The site on the DNA mimic protein DMP19 C-terminal domain-containing protein from Gammaproteobacteria posed a problem of mixed chemistry. Its mostly helical surface set carboxylates and amides beside aromatic rings, and a binder covering such a surface has to compensate for the water it strips from polar groups. The binder here was an antibody Fv. All shifts in binding, like the structures behind them, came from computation rather than experiment.

Target: MAQEYPASYDAVSEKYEAVGFSNLSEKEQAIYTIWWLEAEVNNGGFHQYFWNSSGDHAAFALKSLNNIGATKTASLLQQAIDVAFNGKLPESRLERQNHLKIDEVSKMDKLGDLDSEFYEYSENFYEMLDAYVAK

Starting Fv: VH: QVQLQESGPGLVKPSQTLSLTCSFSGFSLSTSGVTVGWIRQPSGKGLEWLAHIIYNNSKRYNPSLKSRLTISKDTSKNQVSLKITSVTAADTAVYFCARYDDENRRFDSWGQGTLVTVSS VL: DIQMTQSTSSLSASVGDRVTITCRASQSIHKLLNWYQQKPGKAVKLLIYWASNLQSGVPSRFSGSGSGTDYTLTISSLQQEDFATYFCQQSLRFPYTFGQGTKLEIK

Co-folded model of the target and the binder:
């Protein structure tokens, strides 16, 4: 089931383009990073998420998912970090890409299983995000 | 040079299973960032995305047909297959396979398509 | 699902004309929109990706623009080989969906 996107994402995206990530508020950063997590995993799985620049914010996305109470989705992201990087999220995109190029059959299968779990959308994290932002 | 070619039965009777194969060259599904998908087009109508499969065997299906679709790959043969069960006349279409570039989110290479007619 | 609407199903034009084809998404797709060209008996051809990026090998008379829910494909000076059907497609979220198509016909 597809989830509705946060109503304020367009405004946050425009602000991001003007002032950059670090000049967004904590709530705006949560909107931006959770949106890109969902968009990238939906399109090409956790592998794509970590491969692309969206993965630069994976630690913040994880923190934000826990803050909004999306603990199932947070658990999936943590498990994906554990599978892809042995629990140590690299500091740079180049390092993430280097880890992802060293593929093992079991790693590929485990990431695919986590993708399949994510695609169940068993937790309405956009609704939780909207509730969190409204406070 | 990227090339994709569909093959299928041409004619299928209602209630049977439609099987399609996409044979491709110039790329491998073992390469990250690349996906093969299936799109169909009923005569005189628009395009409908059906399914795709990526290197780690992760699969996505159009929810409107999900219970009837099975996508699979044979990486050693550079082939992707699609099965559609319990076909009806509504499944009559030209079927395309296409390479999807995950990074740039585009179907950048398409096969010529193969017509499948569902008729008694 | 994200619905893609091309309100014009067919459009008549002459060689040399400037042509604009529109596409609307049922929700913001953040410029993750592609344009394809389809001619009878030929493979579908990608023209534009991410709303405005010209695919390699596509003539510069093709351009795309838009944001949010509203997108356009423009052909600046129509050529004989441009008579075809044009589809938009959102690439934000599965199921990936296409507009119904706009058939460009000779006047």
């Amino acid at each position: 089931m597809a989830q509705e996107y946060p109503a304020s994402y367009d405004a946050v995206s425009e602000k991001y383009e003007a002032v950059g990530f670090s000049n967004l508020s904590e709530k705006e950063q949560a909107i931006y990073t959770i949106w890109w997590l969902e968009a990238e995993v939906n399109n090409g799985g956790f592998h794509q998420y970590f491969w692309n620049s969206s993965g630069d914010h994976a630690a913040f996305a994880l923190k934000s998912l826990n803050n909004i109470g999306a603990t199932k989705t947070a658990s999936l992201l943590q498990q994906a970090i554990d599978v892809a990087f042995n629990g140590k999220l690299p500091e740079s995109r180049l390092e993430r890409q280097n880890h992802l190029k060293i593929d093992e059959v079991s790693k590929m299968d485990k990431l695919g299983d986590l993708d399949s779990e994510f695609y169940e959308y068993s937790e309405n994290f956009y609704e939780m995000l909207d509730a969190y932002v409204a406070k | 040079q990227v090339q994709l070619q569909e093959s299928g039965p041409g004619l299928v009777k209602p209630s049977q299973t439609l099987s399609l194969t996409c044979s491709f060259s110039g790329f491998s599904l073992s390469t990250s960032g690349v996906t093969v998908g299936w799109i169909r087009q009923p005569s005189g109508k628009g395009l409908e995305w059906l399914a795709h499969i990526i290197y780690n065997n992760s699969k996505r299906y159009n929810p409107s047909l999900k219970s009837r679709l099975t996508i699979s790959k044979d990486t050693s043969k550079n082939q992707v297959s699609l099965k559609i069960t319990s076909v009806t006349a509504a499944d009559t279409a030209v079927y395309f396979c296409a390479r999807y570039d995950d990074e740039n989110r585009r179907f950048d290479s398409w096969g010529q398509g193969t017509l499948v007619t569902v008729s008694s | 699902d994200i619905q893609m609407t091309q309100s014009t199903s067919s459009l008549s034009a002459s060689v040399g004309d400037r042509v604009t084809i529109t596409c609307r998404a049922s929700q913001s797709i953040h410029k993750l929109l592609n344009w394809y060209q389809q001619k009878p008996g030929k493979a579908v051809k990608l023209l534009i990706y991410w709303a405005s990026n010209l695919q390699s090998g596509v003539p510069s008379r093709f351009s795309g623009s838009g944001s949010g829910t509203d997108y356009t494909l423009t052909i600046s000076s129509l050529q004989q080989e441009d008579f075809a059907t044009y589809f938009c497609q959102q690439s934000l979220r599965f199921p990936y969906t296409f507009g119904q198509g706009t058939k460009l016909e000779i006047k």

Numbering ran sequentially along each chain, not by an antibody scheme. Binder residues are marked VH or VL, and unmarked residues belong to the target.

In the starting model, VH Tyr100, VH Asp102, VH Arg105 and VL Tyr96 converged on the target's Asn43, while VH Arg60 and the VL Phe94 backbone hydrogen-bonded to Asn42. VL His30 and VL Leu92 lay against Trp35. This design was the first incumbent, the running best on which a candidate was built and against which it was judged.

The first candidate, VH R60F/R105V, had much weaker predicted binding. VH Arg60 had hydrogen-bonded to the Asn42 backbone and rested on Tyr119. VH Arg105 had formed a salt bridge with Glu40 and a hydrogen bond to the Ala39 backbone. Neither hydrophobic replacement could supply those polar links, a plausible cause, although the candidate yielded no reliable pose.

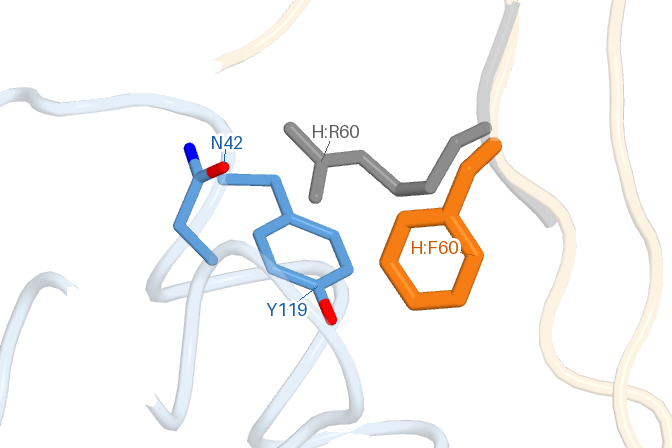
VH R60F overlaid on the incumbent's pose near Asn42 and Tyr119, with the old side chain in gray, the new in orange and target residues in blue. Here and below, any dashes link polar atoms that lie close in one sampled model; only those that persist from model to model count as bonds in the text.

With VH S32A/VL L92P, predicted binding was weaker. VH Ser32 had only grazed His47 and Trp51, whereas VL Leu92 in CDR-L3 had sat against Trp35. Proline may have removed that hydrophobic contact or bent the loop, but the modelled complex was too uncertain to tell.

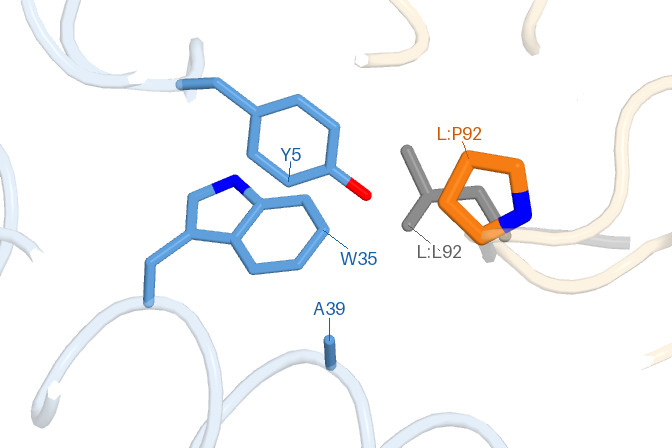
VL L92P beside the target's Tyr5, Trp35 and Ala39.

VH Y100F/D102N with VL R93L also weakened predicted binding. Phenylalanine lacked the hydroxyl of VH Tyr100, which had hydrogen-bonded to Asn43, and leucine could not replace the salt bridge from VL Arg93 to Glu38. VH Asp102 had bonded to Asn43 through its backbone, which asparagine might have preserved. Without a dependable pose, these remained inferences.

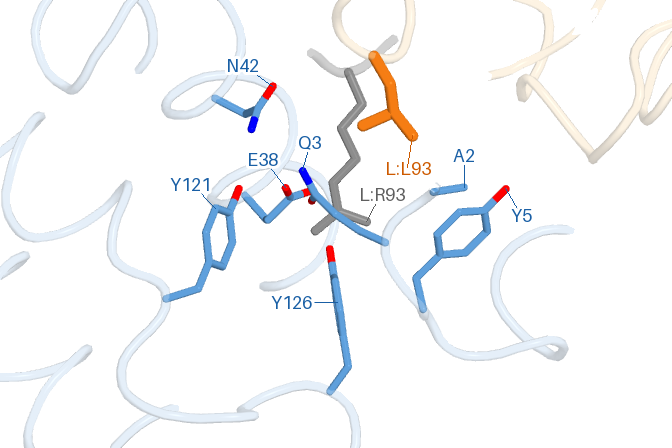
VL R93L among target residues including Gln3, Tyr5 and Glu38.

Next came VH Y55S/S58Y in CDR-H2, and predicted binding was weaker. VH Tyr55 had both leaned on His47 and hydrogen-bonded to it, and serine was probably too short to do the same. VH Ser58 had just reached Asp115 and Tyr119. The candidate could not be placed with confidence, so the fit of a ring there stayed unknown.

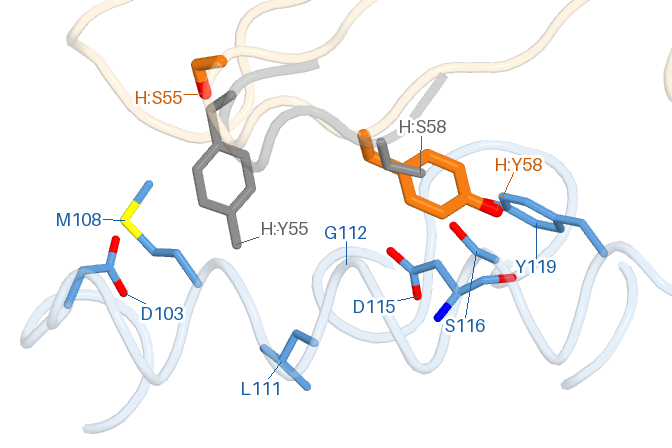
VH Y55S/S58Y overlaid on the incumbent's pose near the target's Met108, Asp115 and Tyr119.

VH G33P/H52R/R105W made predicted binding much stronger. In CDR-H3, VH Trp105 gave up arginine's salt bridge and backbone-directed hydrogen bond and spread its indole across Trp36, Ala39, Glu40 and Asn43. This suggested that the patch suited a broad, flat ring despite its carboxylate. VH Pro33 in CDR-H1 met Trp51, where glycine had made no lasting contact. VH Arg52 hydrogen-bonded to Tyr119, whereas histidine had only brushed Asn43.

Nearby, VH Glu103 gained packing and a hydrogen bond with Trp51, the VH Asp102 backbone switched from Asn43 to Asn52, and VH Asn56 lost its bond to Asp115. No single change could be credited, and all three passed into the new incumbent.

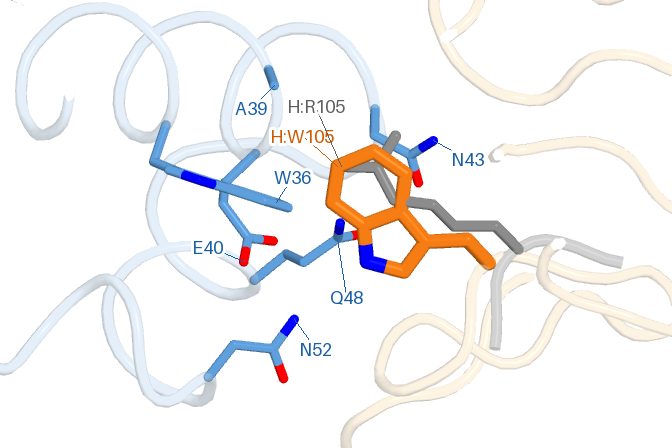
VH R105W with the target's Trp36, Ala39, Glu40 and Asn43.

For VH W105M with VL R93Y/Y96W, predicted binding was much weaker. Methionine kept only Asn43 from the patch the indole had covered. VL Tyr93 still touched Tyr5 but lost arginine's hydrogen bond to it and the salt bridge to Glu38. VL Trp96 lay on Asn43 without tyrosine's hydrogen bonds, and the VL Phe94 backbone let go of Asn42.

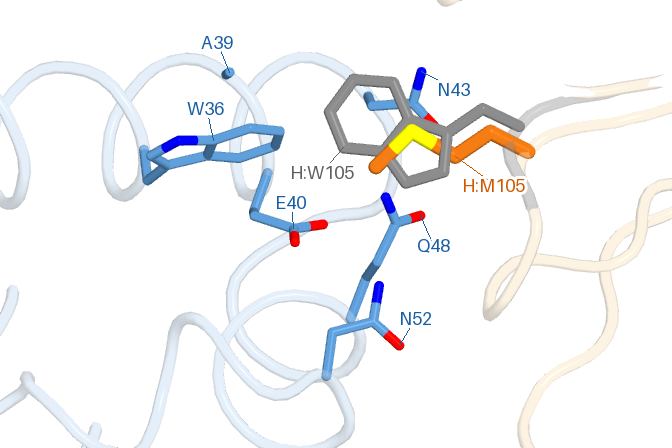
VH W105M facing the target's Trp36, Ala39, Glu40 and Asn43.

The candidate carrying VH Y55E/W105Y had weaker predicted binding. VH Glu55 lost His47 and scarcely reached Met108. VH Tyr105 hydrogen-bonded to Glu40 and Asn52 but packed only against Glu40. The new bonds apparently did not repay the aromatic coverage lost at the two positions.

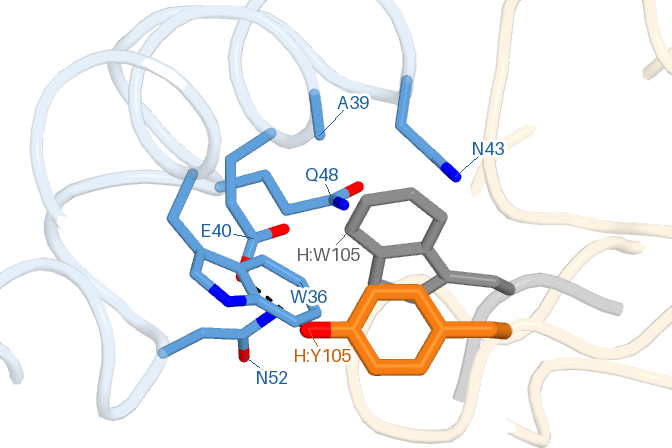
VH W105Y near the target's Trp36, Glu40 and Asn52.

VH Y55H/R60S/W105Y likewise left predicted binding weaker. Histidine preserved the contacts of VH Tyr55 with His47 and Met108, which pointed toward the other changes. VH Ser60 lost the bond to the Asn42 backbone and most of the contact with Tyr119, while VH Tyr105 again engaged Glu40 without covering Trp36 or Ala39.

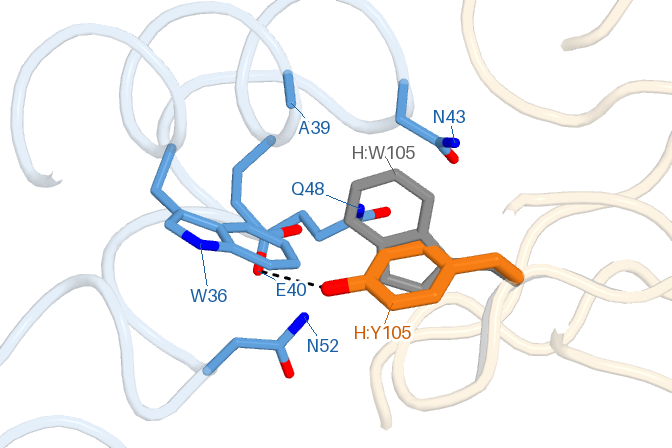
VH W105Y in this candidate, alongside the target's Trp36, Ala39 and Glu40.

After VH P33G/S58G, predicted binding was much weaker. In the incumbent, VH Pro33 lay on Trp51, and VH Ser58 had settled against Asp115 with a hydrogen bond. Neither glycine held a contact, and both may have loosened their loops. A regained bond from VL Ser28 to Asp10 did not compensate.

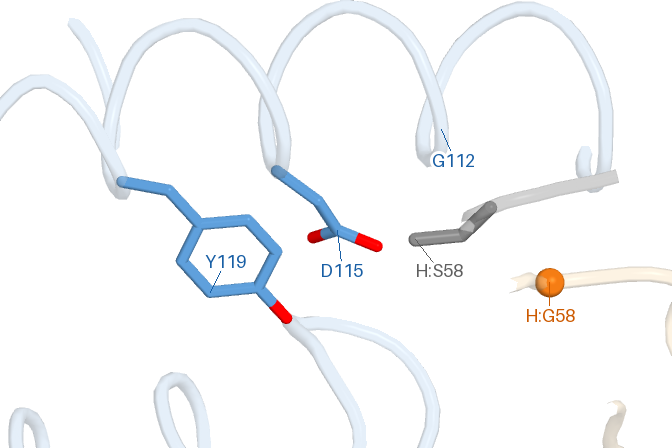
VH S58G beside the target's Gly112, Asp115 and Tyr119.

VH W105Q/VL H30Q gave much weaker predicted binding. VL Gln30 in CDR-L1 retained histidine's contacts with Tyr9, Trp35 and Asp10 and added a hydrogen bond to Ser13. VH Gln105 merely skimmed the target, making the missing indole the likelier cause, although VL Leu92 and VL Arg93 also lost interactions with Tyr5.

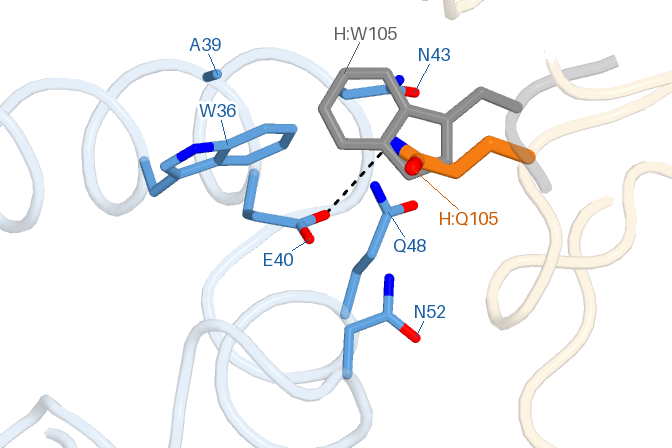
VH W105Q with the target's Trp36, Glu40, Asn43, Gln48 and Asn52.

With VH E103D/W105Y, predicted binding again became much weaker. VH Asp103 kept the salt bridge to the target's Arg93 but, one methylene shorter, lost both packing and hydrogen bonding with Trp51. VH Tyr105 bonded to Glu40 and Asn52. The fall exceeded those of the earlier candidates with this tyrosine, suggesting that glutamate's reach mattered beyond its charge.

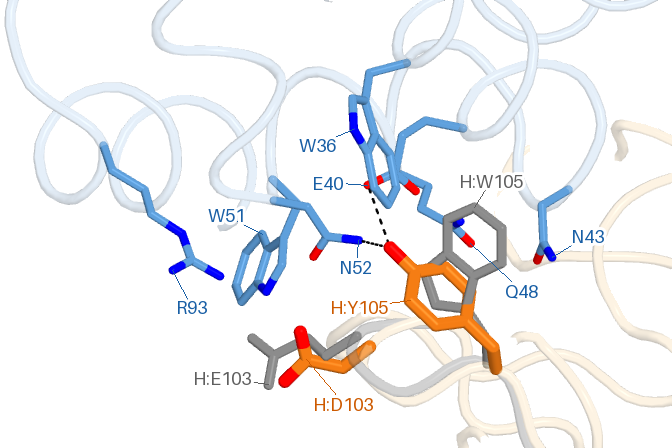
VH E103D/W105Y near the target's Glu40, Trp51, Asn52 and Arg93.

VH N57Y/VL Y96V strengthened predicted binding. The contacts did not explain why. VH Asn57 in CDR-H2 had grazed Asp109, and its replacement found no steady partner. VL Val96 gave up tyrosine's packing and hydrogen bonds with Asn43, and VH Tyr55 lost its bond to His47. Both changes were carried forward in the new incumbent.

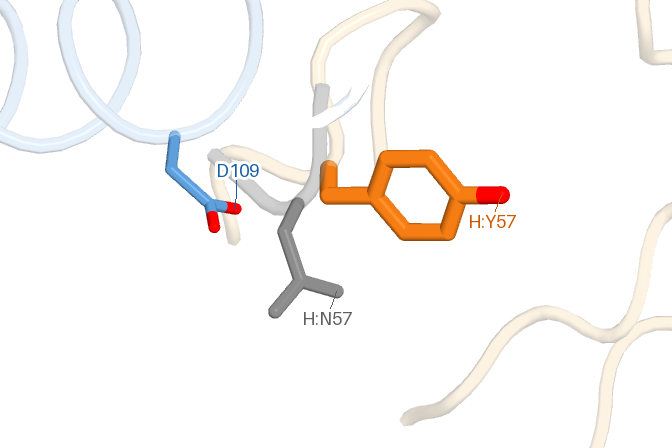
VH N57Y and the target's Asp109.

The pairing VH D102F/VL R93Q produced stronger predicted binding. VH Phe102 kept aspartate's contact with Gln48 and backbone bond to Asn52 while adding packing against Trp51. A ring there plausibly buried more nonpolar surface at a lower cost in desolvation. VL Gln93 still hydrogen-bonded to Tyr5 but lost the Glu38 salt bridge. Elsewhere, VH Tyr57 settled onto Asp109 and VH Asn56 left Met108. This candidate became the incumbent.

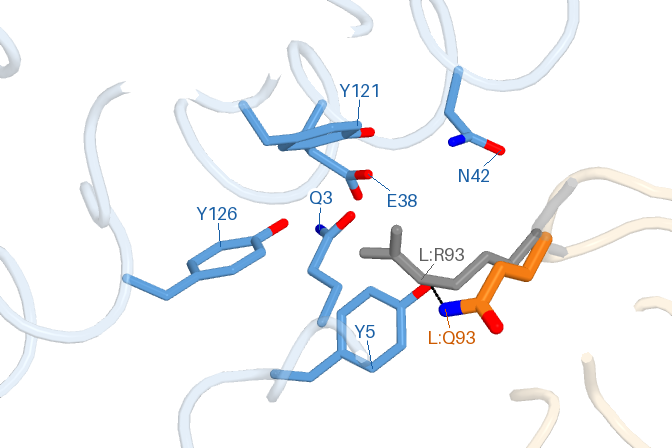
VL R93Q among target residues including Tyr5, Glu38 and Asn42.

For VH R60Q/F102S, predicted binding was weaker. VH Gln60 hardly reached Asn42 and no longer rested on Tyr119. VH Ser102 retained Gln48 and the backbone bond to Asn52 but lost Trp51, and VH Tyr57 slipped off Asp109. Either shortened side chain could have been responsible.

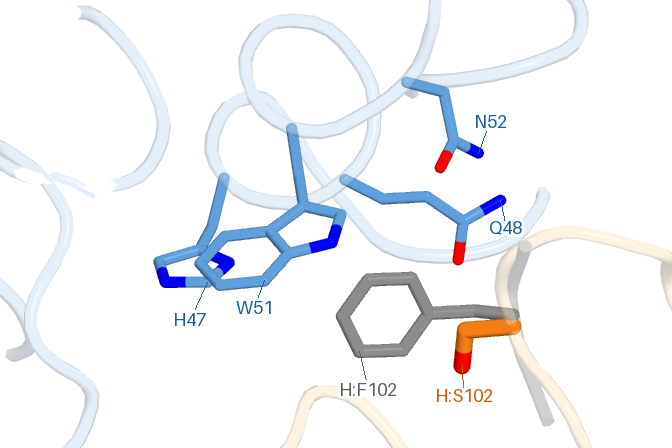
VH F102S beside the target's His47, Gln48, Trp51 and Asn52.

VH Y57N/F102D restored two starting residues, and predicted binding was weaker. VH Asn57 lost the tyrosine's contacts with Met108 and Asp109, although VH Asn56 returned to Met108. VH Asp102, like serine, held Gln48 and Asn52 but not Trp51. At least one of the two rings therefore seemed useful, and the incumbent stood.

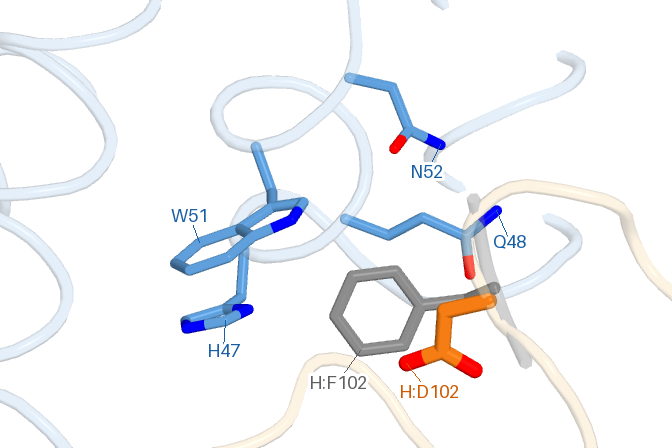
VH F102D beside the target's His47, Gln48, Trp51 and Asn52.

The best design overall combined VH G33P/H52R/N57Y/D102F/R105W with VL R93Q/Y96V. Its interface was modelled with confidence, and its predicted binding was much stronger than that of the starting Fv.

Final Fv: VH: QVQLQESGPGLVKPSQTLSLTCSFSGFSLSTSPVTVGWIRQPSGKGLEWLARIIYNYSKRYNPSLKSRLTISKDTSKNQVSLKITSVTAADTAVYFCARYDFENWRFDSWGQGTLVTVSS VL: DIQMTQSTSSLSASVGDRVTITCRASQSIHKLLNWYQQKPGKAVKLLIYWASNLQSGVPSRFSGSGSGTDYTLTISSLQQEDFATYFCQQSLQFPVTFGQGTKLEIK

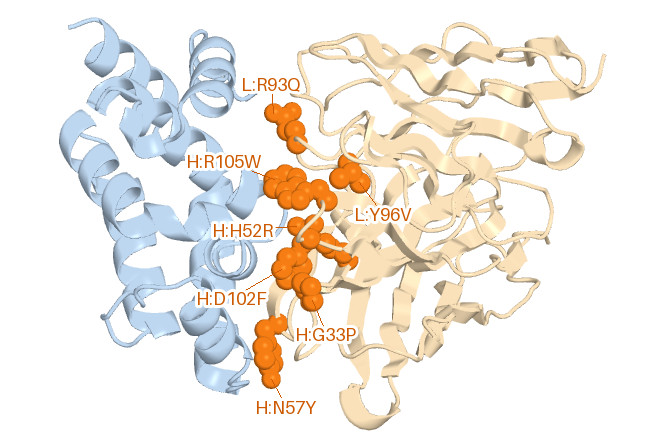
The whole final complex, with the target in pale blue, the binder in pale orange and side chains that differ from the start as orange spheres.

Because changes always came in groups, the preferences at single positions were inferences. The predictions favored broad coverage of the target's tryptophans: an indole at VH 105 spanning Trp36, Ala39, Glu40 and Asn43, and proline at VH 33, phenylalanine at VH 102 and glutamate at VH 103 around Trp51. They also favored rings at VH 55 and VH 57, facing His47 and the Met108 and Asp109 pair, and a long arginine at VH 60 reaching Asn42 and Tyr119. The best model kept VL His30 and VL Leu92 on Trp35, and satisfied Asn42 and Asn43 with further hydrogen bonds from VH Arg52, VH Tyr100 and the CDR-L3 backbone.

The predictions disfavored candidates with smaller residues at VH 105, shorter ones at VH 60 or VH 103, or glycines at both VH 33 and VH 58. Salt bridges to Glu38 and Glu40 were dispensable in candidates that gained aromatic packing, so the models favored side chains with the size and reach to cover this surface over pairing each acid with a positive charge.